# Side chains of a minibinder against a DUF3828 protein

The target is a DUF3828 domain-containing protein from Gammaproteobacteria.

Target sequence: MRFLYAMSLWLSAFAATAGESPVSTVQTFYAWAIAPEHADGDVAQVRHLLGRELFAALEAQRAYEAACARRVPADVKPHMLDQSPFFLWPDQPTAMVSTIAQVKGDTARVRARLAVDSLQWTDTVVLGRQDDRWVILDIAWREGTLTRRLAEFAAQRCTP

Starting minibinder: NEEDIDESYYTEINVPGLTFKIYYGPEIVIRATPEQLEKYSREELLQILEDNKELMGENYDAVVDFLIEVLDAQ

Predicted structure:
Amino acid sequence: MRFLYAMSLWLSAFAATAGESPVSTVQTFYAWAIAPEHADGDVAQVRHLLGRELFAALEAQRAYEAACARRVPADVKPHMLDQSPFFLWPDQPTAMVSTIAQVKGDTARVRARLAVDSLQWTDTVVLGRQDDRWVILDIAWREGTLTRRLAEFAAQRCTP
Amino acid sequence: NEEDIDESYYTEINVPGLTFKIYYGPEIVIRATPEQLEKYSREELLQILEDNKELMGENYDAVVDFLIEVLDAQ
């Protein structure tokens, strides 16, 4: 009994270490990202789910929008994203229905089926390992990707 | 043989009521319970694989052949 208990504790610790997977990262991320209070793209709470470059790009986008907001009169809408950065407009999912993941070495692609009411579509999450964890490197939509969108947006001026 | 599984090379499928992994090595290994597989028709399972053919790449045909073999053995 005491030996089996010690074996169970080691198996629990191993399962916790191995429990961080491409799918678990994607599930955790979308559970967070779908919530309406997170539509402004403040990724501080999910930094551990994001690759270093993607996190930096999202932080840069927020700084860019804040700087642009300071450059316009209070009654003028600044140059900014009008929706969550994580989805291709007009997608506003309320659920993730299913995932299909392909894992090869230190890279992974996860096809996440997202839904609102009866409408469903698939976005592809690209992951890699950084600091011994699976993190999101990019999201590919039916058109374009998150990293390309952020790069293209940041190249524009604050007006219109 | 579970000892031959390359745990770093796999497909994982999570759909309502069914979770299973397909590991690629010298032999294809599928880990799911028989009850989970029975929740879907043969046509539904094959359609799930076909819808994700590009993702599986070169492994697609082997996975399809294995699934058919498993289903035909029932």
């Amino acid at each position: 009994m005491r030996f089996l208990y010690a074996m169970s504790l080691w198996l629990s610790a191993f399962a916790a270490t191995a429990g961080e997977s491409p799918v678990s990262t994607v599930q955790t991320f979308y559970a967070w990202a779908i919530a309406p209070e997170h539509a402004d793209g403040d990724v501080a709470q999910v930094r551990h789910l994001l690759g270093r470059e993607l996190f930096a790009a999202l932080e840069a986008q927020r700084a860019y929008e804040a700087a642009c907001a300071r450059r316009v009169p209070a009654d003028v809408k600044p140059h900014m994203l009008d929706q969550s950065p994580f989805f291709l407009w007009p997608d506003q999912p309320t659920a993730m229905v299913s995932t299909i993941a392909q894992v090869k070495g230190d890279t992974a692609r996860v096809r996440a089926r997202l839904a609102v009411d009866s409408l469903q579509w698939t976005d592809t999450v690209v992951l890699g390992r950084q600091d011994d964890r699976w993190v999101i490197l990019d999201i590919a939509w039916r058109e374009g990707t998150l990293t390309r969108r952020l790069a293209e947006f940041a190249a524009q001026r604050c007006t219109p | 043989n579970e000892e031959d599984i390359d745990e770093s090379y796999y497909t994982e499928i999570n759909v309502p009521g069914l979770t299973f992994k397909i590991y690629y090595g010298p032999e294809i290994v599928i880990r799911a319970t028989p009850e989970q597989l029975e929740k879907y028709s043969r046509e539904e399972l094959l359609q799930i694989l076909e819808d994700n053919k590009e993702l599986m790449g070169e492994n697609y045909d082997a996975v399809v052949d294995f699934l058919i073999e498993v289903l035909d053995a029932q």

Every structure here, and every gain, loss or lack of change in binding, is a computational estimate rather than a measurement.

## The binder's first strand and second helix

Glu12, in the binder's first strand, packs against target Val23 and makes a backbone hydrogen bond with target Ala101. What does reversing its charge with p.Glu12Arg do?

Result: Predicted affinity falls steeply, and the starting sequence remains the working design. The variant cannot be placed reliably on the target. Arginine's length or positive charge may disturb the strand pairing.

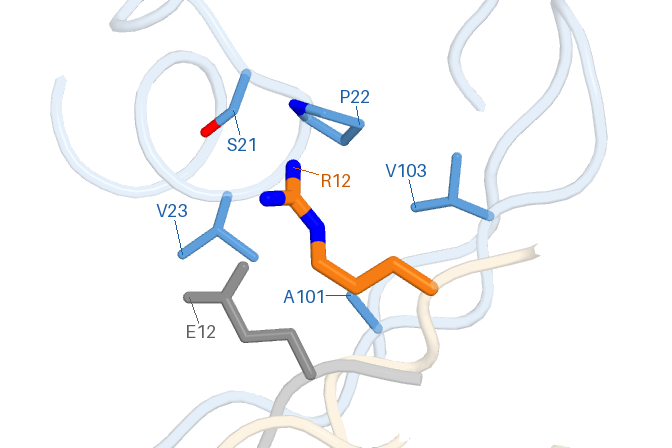
Close-up of p.Glu12Arg on the earlier pose near target Val23 and Ala101, with the old side chain gray, the new one orange and target residues blue. In every panel, a dashed line is a polar contact in that particular model; a bond that most other predictions lack is treated as absent in the text.

Met56, in the binder's second helix, has no lasting contact with the target. How does p.Met56Thr fare?

Result: It underperforms in silico and is dropped. Thr56 grazes target Gln102, and the binder shifts, gaining contacts that include target Phe3 and Met7. These gains do not explain the decline, though β-branched threonine may suit the helix less well.

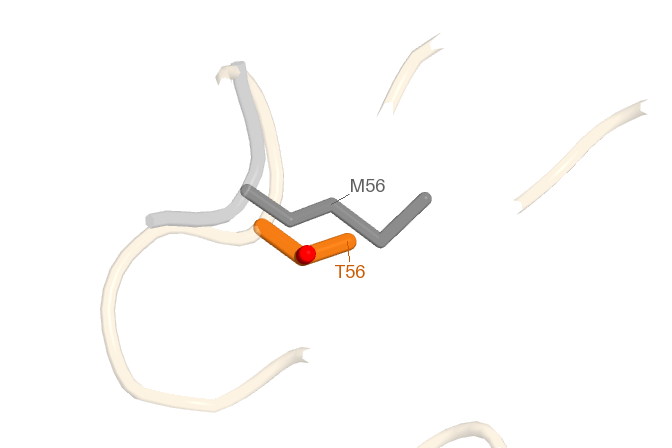
Close-up of p.Met56Thr, with no target residue near enough to draw.

Binder Tyr10, in the first strand, lies against target Val103 and hydrogen-bonds to it backbone to backbone. What follows from exchanging the ring for an aliphatic group with p.Tyr10Ile?

Result: Predicted binding is far weaker, no dependable pose emerges, and tyrosine stays. Isoleucine is usually comfortable in strands, so the loss of the broad aromatic surface is the likelier cause.

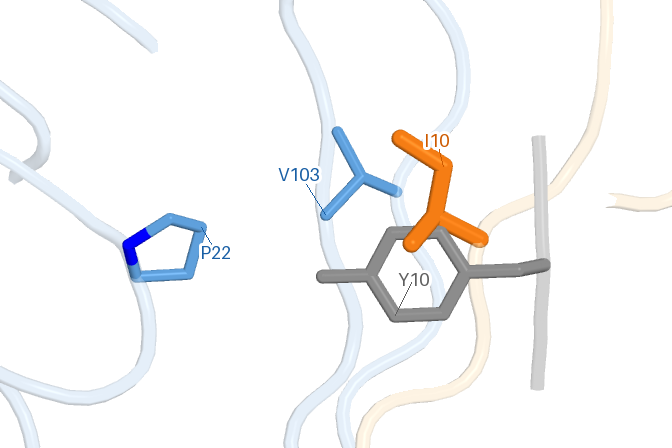
Close-up of p.Tyr10Ile beside target Pro22 and Val103.

Asn52, in the binder's second helix, makes no consistent target contact. What happens when p.Asn52Arg puts a long, positive side chain there?

Result: The edit is predicted to impair binding severely and is discarded. Arg52 packs against target Ile100 in a shifted pose. This face of the target carries Arg111 and Arg113, so charge repulsion is a plausible reason.

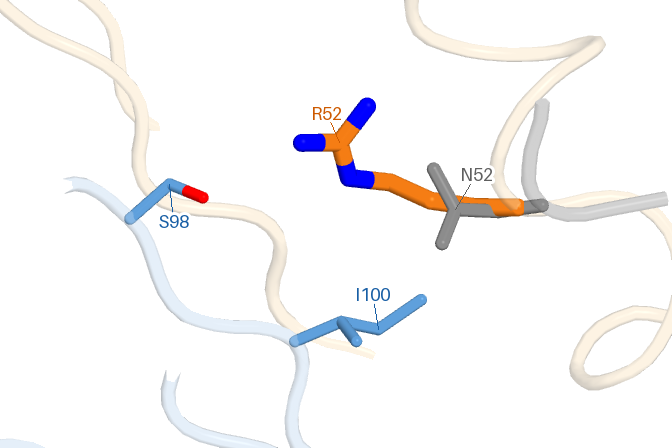
Close-up of p.Asn52Arg with target Ser98 and Ile100.

## Around the binder's strands and the target's sheet

Arg31, in the binder's third strand, has no stable partner on the target. What is the effect of the aromatic replacement p.Arg31Phe?

Result: Predicted affinity rises, and Phe31 enters the working design. Its ring packs against target Trp10, which probably welcomes a nonpolar neighbour more than it did the charged one.

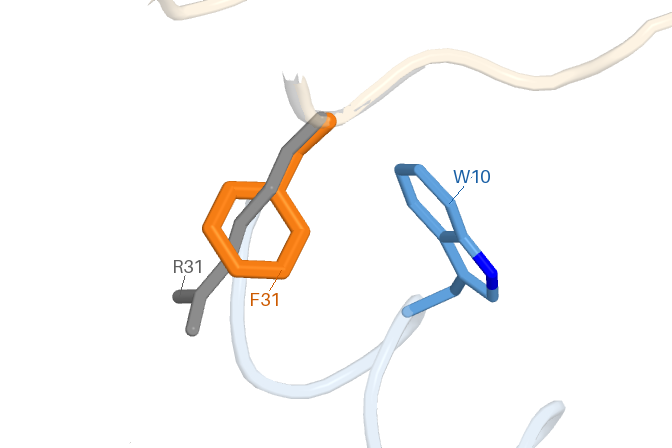
Close-up of p.Arg31Phe with target Trp10.

Binder Asn14, in the first strand, pairs its backbone with target Thr99 and makes a further hydrogen bond to that residue. How does the similarly shaped p.Asn14Asp behave?

Result: It underperforms badly in silico, leaving no credible pose, so Asn14 is retained. Aspartate lacks the amide's hydrogen-bond donor and brings a charge, either of which could unsettle the paired strands.

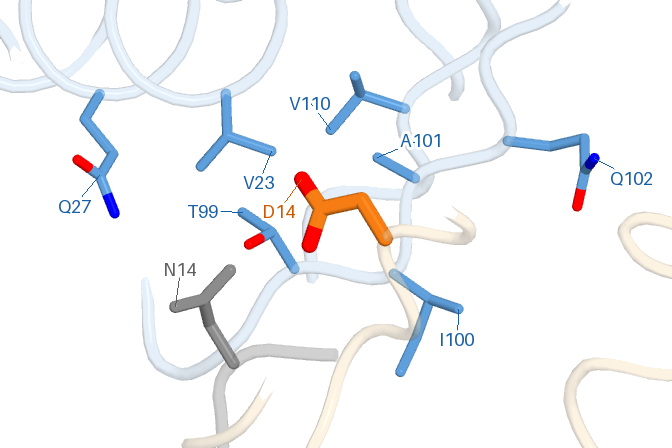
Close-up of p.Asn14Asp on the earlier pose, near target Thr99, Ile100 and Ala101.

Leu55, in the binder's second helix, rests on target Ile100, Gln102 and Arg111. What does an acid do here, in p.Leu55Glu?

Result: Predicted affinity drops sharply, and leucine is kept. Glu55 forms a salt bridge with target Arg111 and a backbone hydrogen bond to target Gln102, and still touches Ile100, while binder Thr11 loses its hydrogen bond to Gln102. The ion pair apparently cannot repay the cost of putting a charge against nonpolar Ile100.

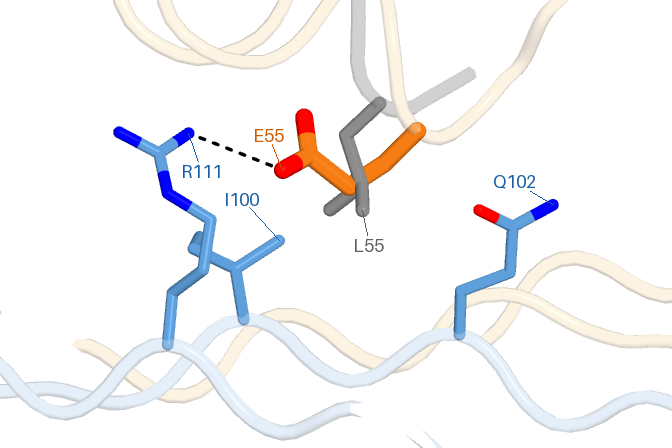
Close-up of p.Leu55Glu with target Ile100, Gln102 and Arg111.

Thr33, in the loop after the binder's third strand, does not reliably touch the target. What comes of p.Thr33Asn?

Result: Predicted binding is stronger, and Asn33 joins Phe31 in the working design. The pose moves: binder Asn33 and Thr19 meet target Trp10, and binder Thr11 settles on target Ile100. Binder Asn52 trades packing on Ile100 for a hydrogen bond to target Ser98, while some other contacts lapse. The benefit may come from this reseating more than from any single contact.

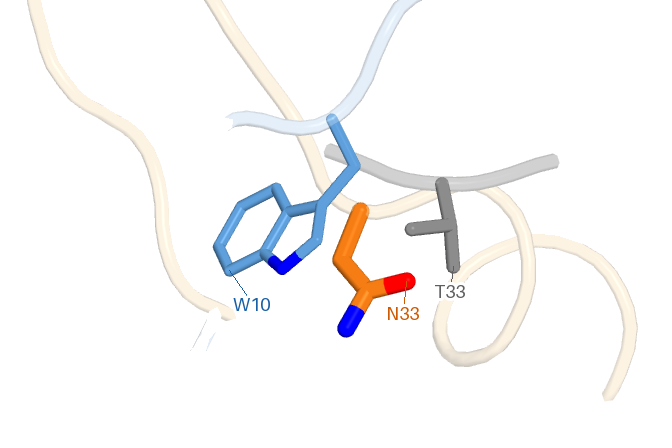
Close-up of p.Thr33Asn with target Trp10.

## The binder's helices and strand surfaces

Asp65, in the binder's third helix, has no persistent target contact. Does lengthening it with p.Asp65Glu matter?

Result: Predicted binding is essentially unchanged, and the edit is not adopted. Glu65 finds no steady partner either, and binder Thr19 leaves target Trp10 at no evident cost.

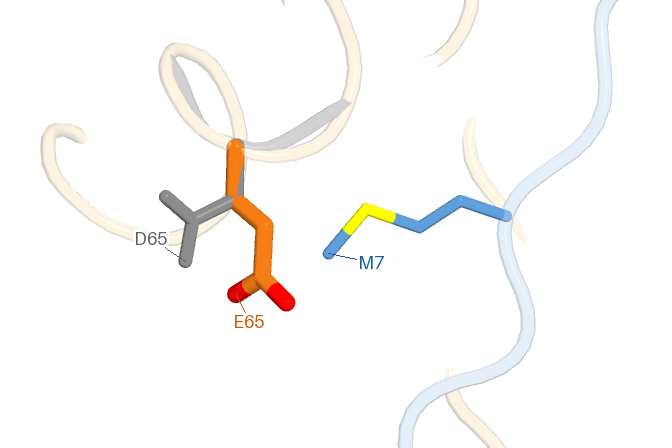
Close-up of p.Asp65Glu near target Met7.

Asp51, in the binder's second helix, only brushes target Arg113. What does the same lengthening do here, in p.Asp51Glu?

Result: Predicted affinity holds level, and Asp51 stays. Glu51 makes no lasting contact, and binder Asn33 comes away from target Trp10. Neither of the lost contacts seems to contribute much.

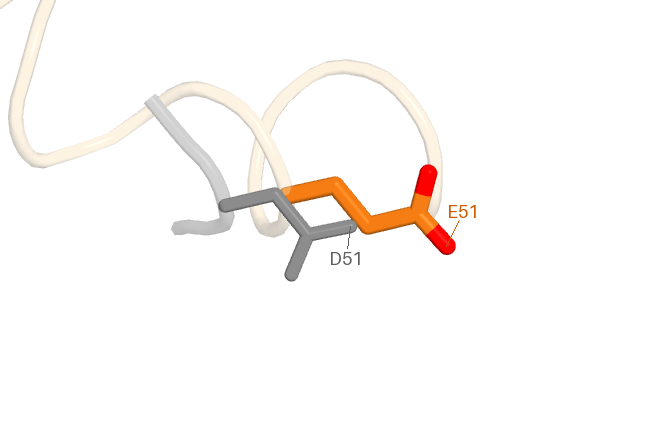
Close-up of p.Asp51Glu, with no target residue within drawing range.

In the current pose, binder Phe31 no longer holds a steady target contact. How does a flexible nonpolar side chain, p.Phe31Met, compare?

Result: The two perform alike in silico, so phenylalanine remains. Met31 lightly touches target Ala6 and Ser8. Binder Glu27 and Ile28 reach target Leu4 and Phe3, respectively, and binder Ile30 pairs its backbone with Ala6. Given the earlier gain over arginine, nonpolar character may count for more here than the ring itself.

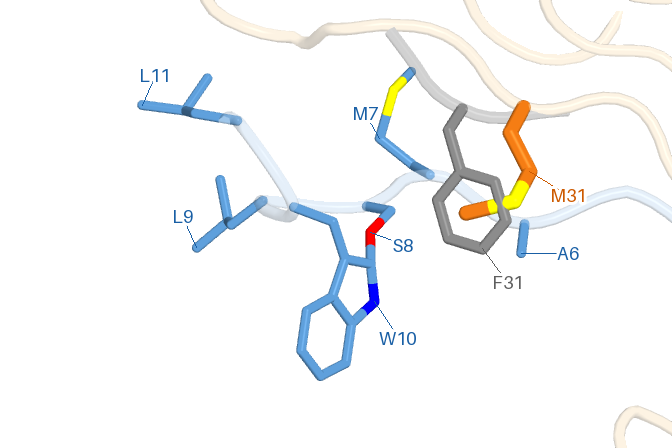
Close-up of p.Phe31Met with target Ala6, Ser8 and Trp10.

Glu69, in the binder's third helix, lacks a regular target partner. What does removing its charge with p.Glu69Gln do?

Result: There is no appreciable change in predicted binding, and the edit is set aside. The binder shifts, bringing Gln69 against target Met7. It also gains contacts with target Leu4, Tyr5 and Ala6, while its Asn33 leaves target Trp10. The target's N-terminal stretch seems to accept several comparable arrangements.

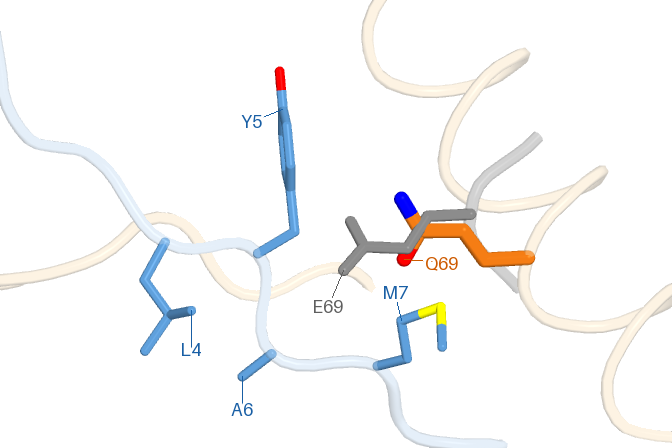
Close-up of p.Glu69Gln with target Leu4, Tyr5, Ala6 and Met7.

Tyr9, in the binder's first strand, lies against target Lys104. What does the larger ring of p.Tyr9Trp bring?

Result: Predicted affinity is about the same, and Tyr9 is kept. Trp9 also packs against Lys104, and binder Glu27 picks up target Leu4. Either ring can presumably cover the lysine's aliphatic stem.

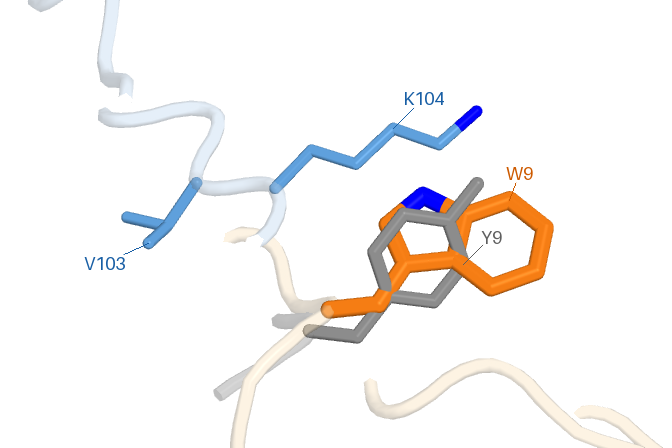
Close-up of p.Tyr9Trp with target Val103 and Lys104.

## Where the binder's helices meet the target

Binder Asn52 now hydrogen-bonds to target Ser98. What happens when p.Asn52Asp turns the amide into an acid?

Result: The edit is predicted to improve binding and is carried into the working design. Asp52 keeps the Ser98 bond and adds a salt bridge with target Arg113. Binder Pro16 gains packing on target Val97, while binder Thr19 leaves target Trp10. Charge complementarity would account for both this gain and arginine's earlier poor showing here.

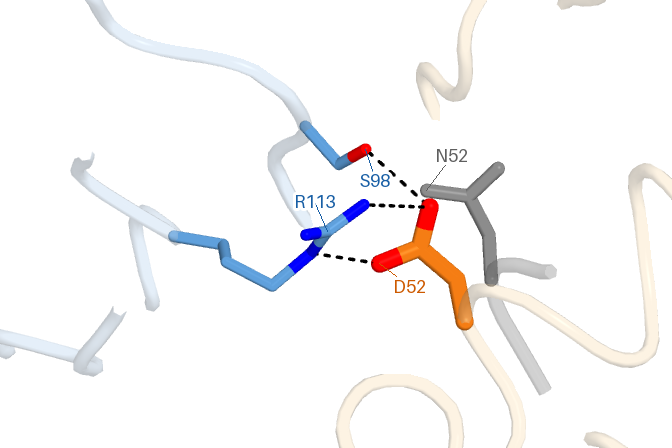
Close-up of p.Asn52Asp with target Ser98 and Arg113.

Phe66, in the binder's third helix, packs against target Phe3 and Tyr5. How does the smaller p.Phe66Leu perform?

Result: Predicted binding is weaker, so Phe66 stays. Leu66 touches Phe3 but loses Tyr5. Binder Asp52 also gives up its bonds to target Ser98 and Arg113, and new contacts with target Ser98, Thr99 and Ile100 evidently do not compensate. The ring may both bridge the target's aromatics and help seat the binder.

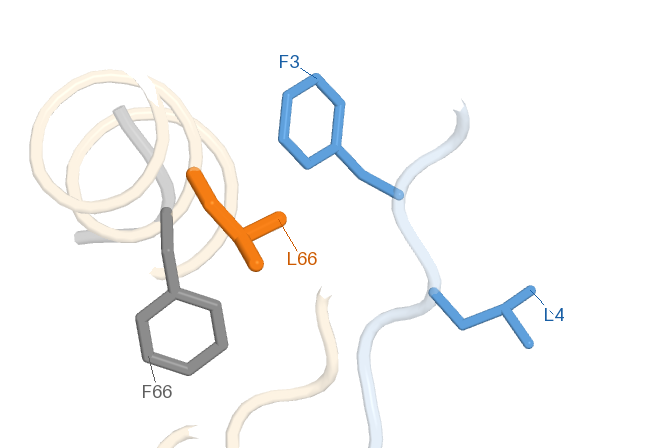
Close-up of p.Phe66Leu with target Phe3 and Leu4.

Pro34, at the start of the binder's first helix, leans on target Met7. What does the flexible, charged p.Pro34Lys change?

Result: The effect on predicted affinity is neutral, and proline is retained. Lys34 still packs against Met7, now joined by binder Leu37, and binder Ala32 pairs its backbone with target Ser8. Proline's rigidity appears dispensable.

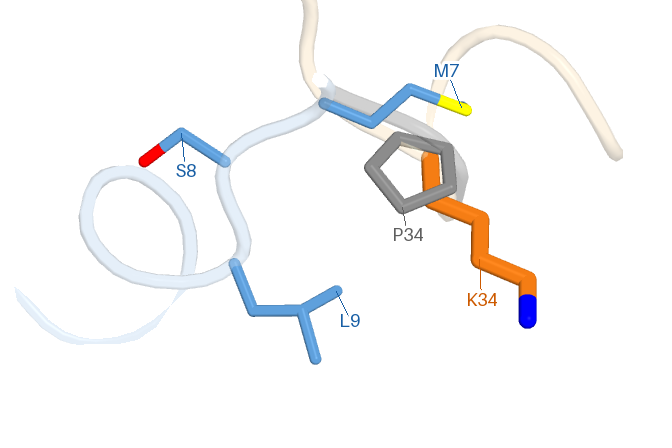
Close-up of p.Pro34Lys with target Met7 and Ser8.

## What this target asks of a binder

The best design overall carries p.Arg31Phe/p.Thr33Asn/p.Asn52Asp. Its predicted binding is much stronger than that of the starting sequence, and its interface is modelled with confidence.

Final minibinder: NEEDIDESYYTEINVPGLTFKIYYGPEIVIFANPEQLEKYSREELLQILEDDKELMGENYDAVVDFLIEVLDAQ

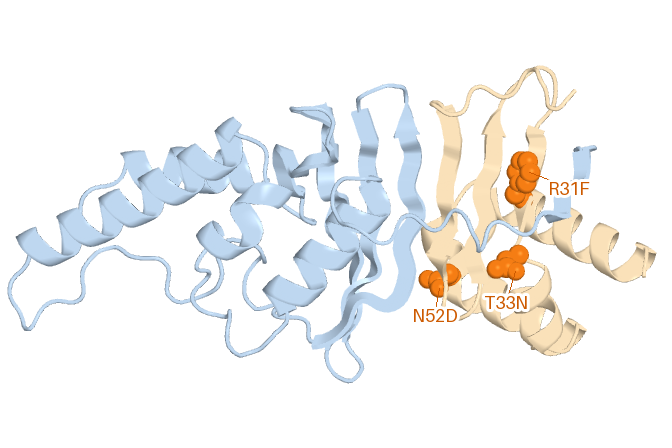
The whole final complex, with the target pale blue, the binder pale orange and the side chains that differ from the start as orange spheres.

The predictions favor a binder strand paired along the target's sheet, with the backbones of binder Tyr10, Glu12 and Asn14 bonded to target Val103, Ala101 and Thr99. Their side chains matter too: the ring at 10, the acid at 12 and the amide at 14 are best kept, since isoleucine, arginine and aspartate, respectively, each cost the modelled pose. Binder position 9 accepts tyrosine or tryptophan against target Lys104.

In the binder's second helix, the predictions favor nonpolar Leu55 over target Ile100 and acidic Asp52 facing target Ser98 and Arg113. They argue against arginine at 52, threonine at 56, and glutamate at 55 despite its salt bridge.

Along the target's N-terminal stretch, they favor a nonpolar residue at binder position 31, where phenylalanine ends up against target Ala6 and Trp10. They also prefer phenylalanine to leucine at 66, against target Phe3 and Tyr5, and asparagine to threonine at 33, although it keeps no steady contact in the final model. Binder positions 34, 51, 65 and 69 tolerate the edits tried, and added contacts alone do not ensure stronger predicted binding.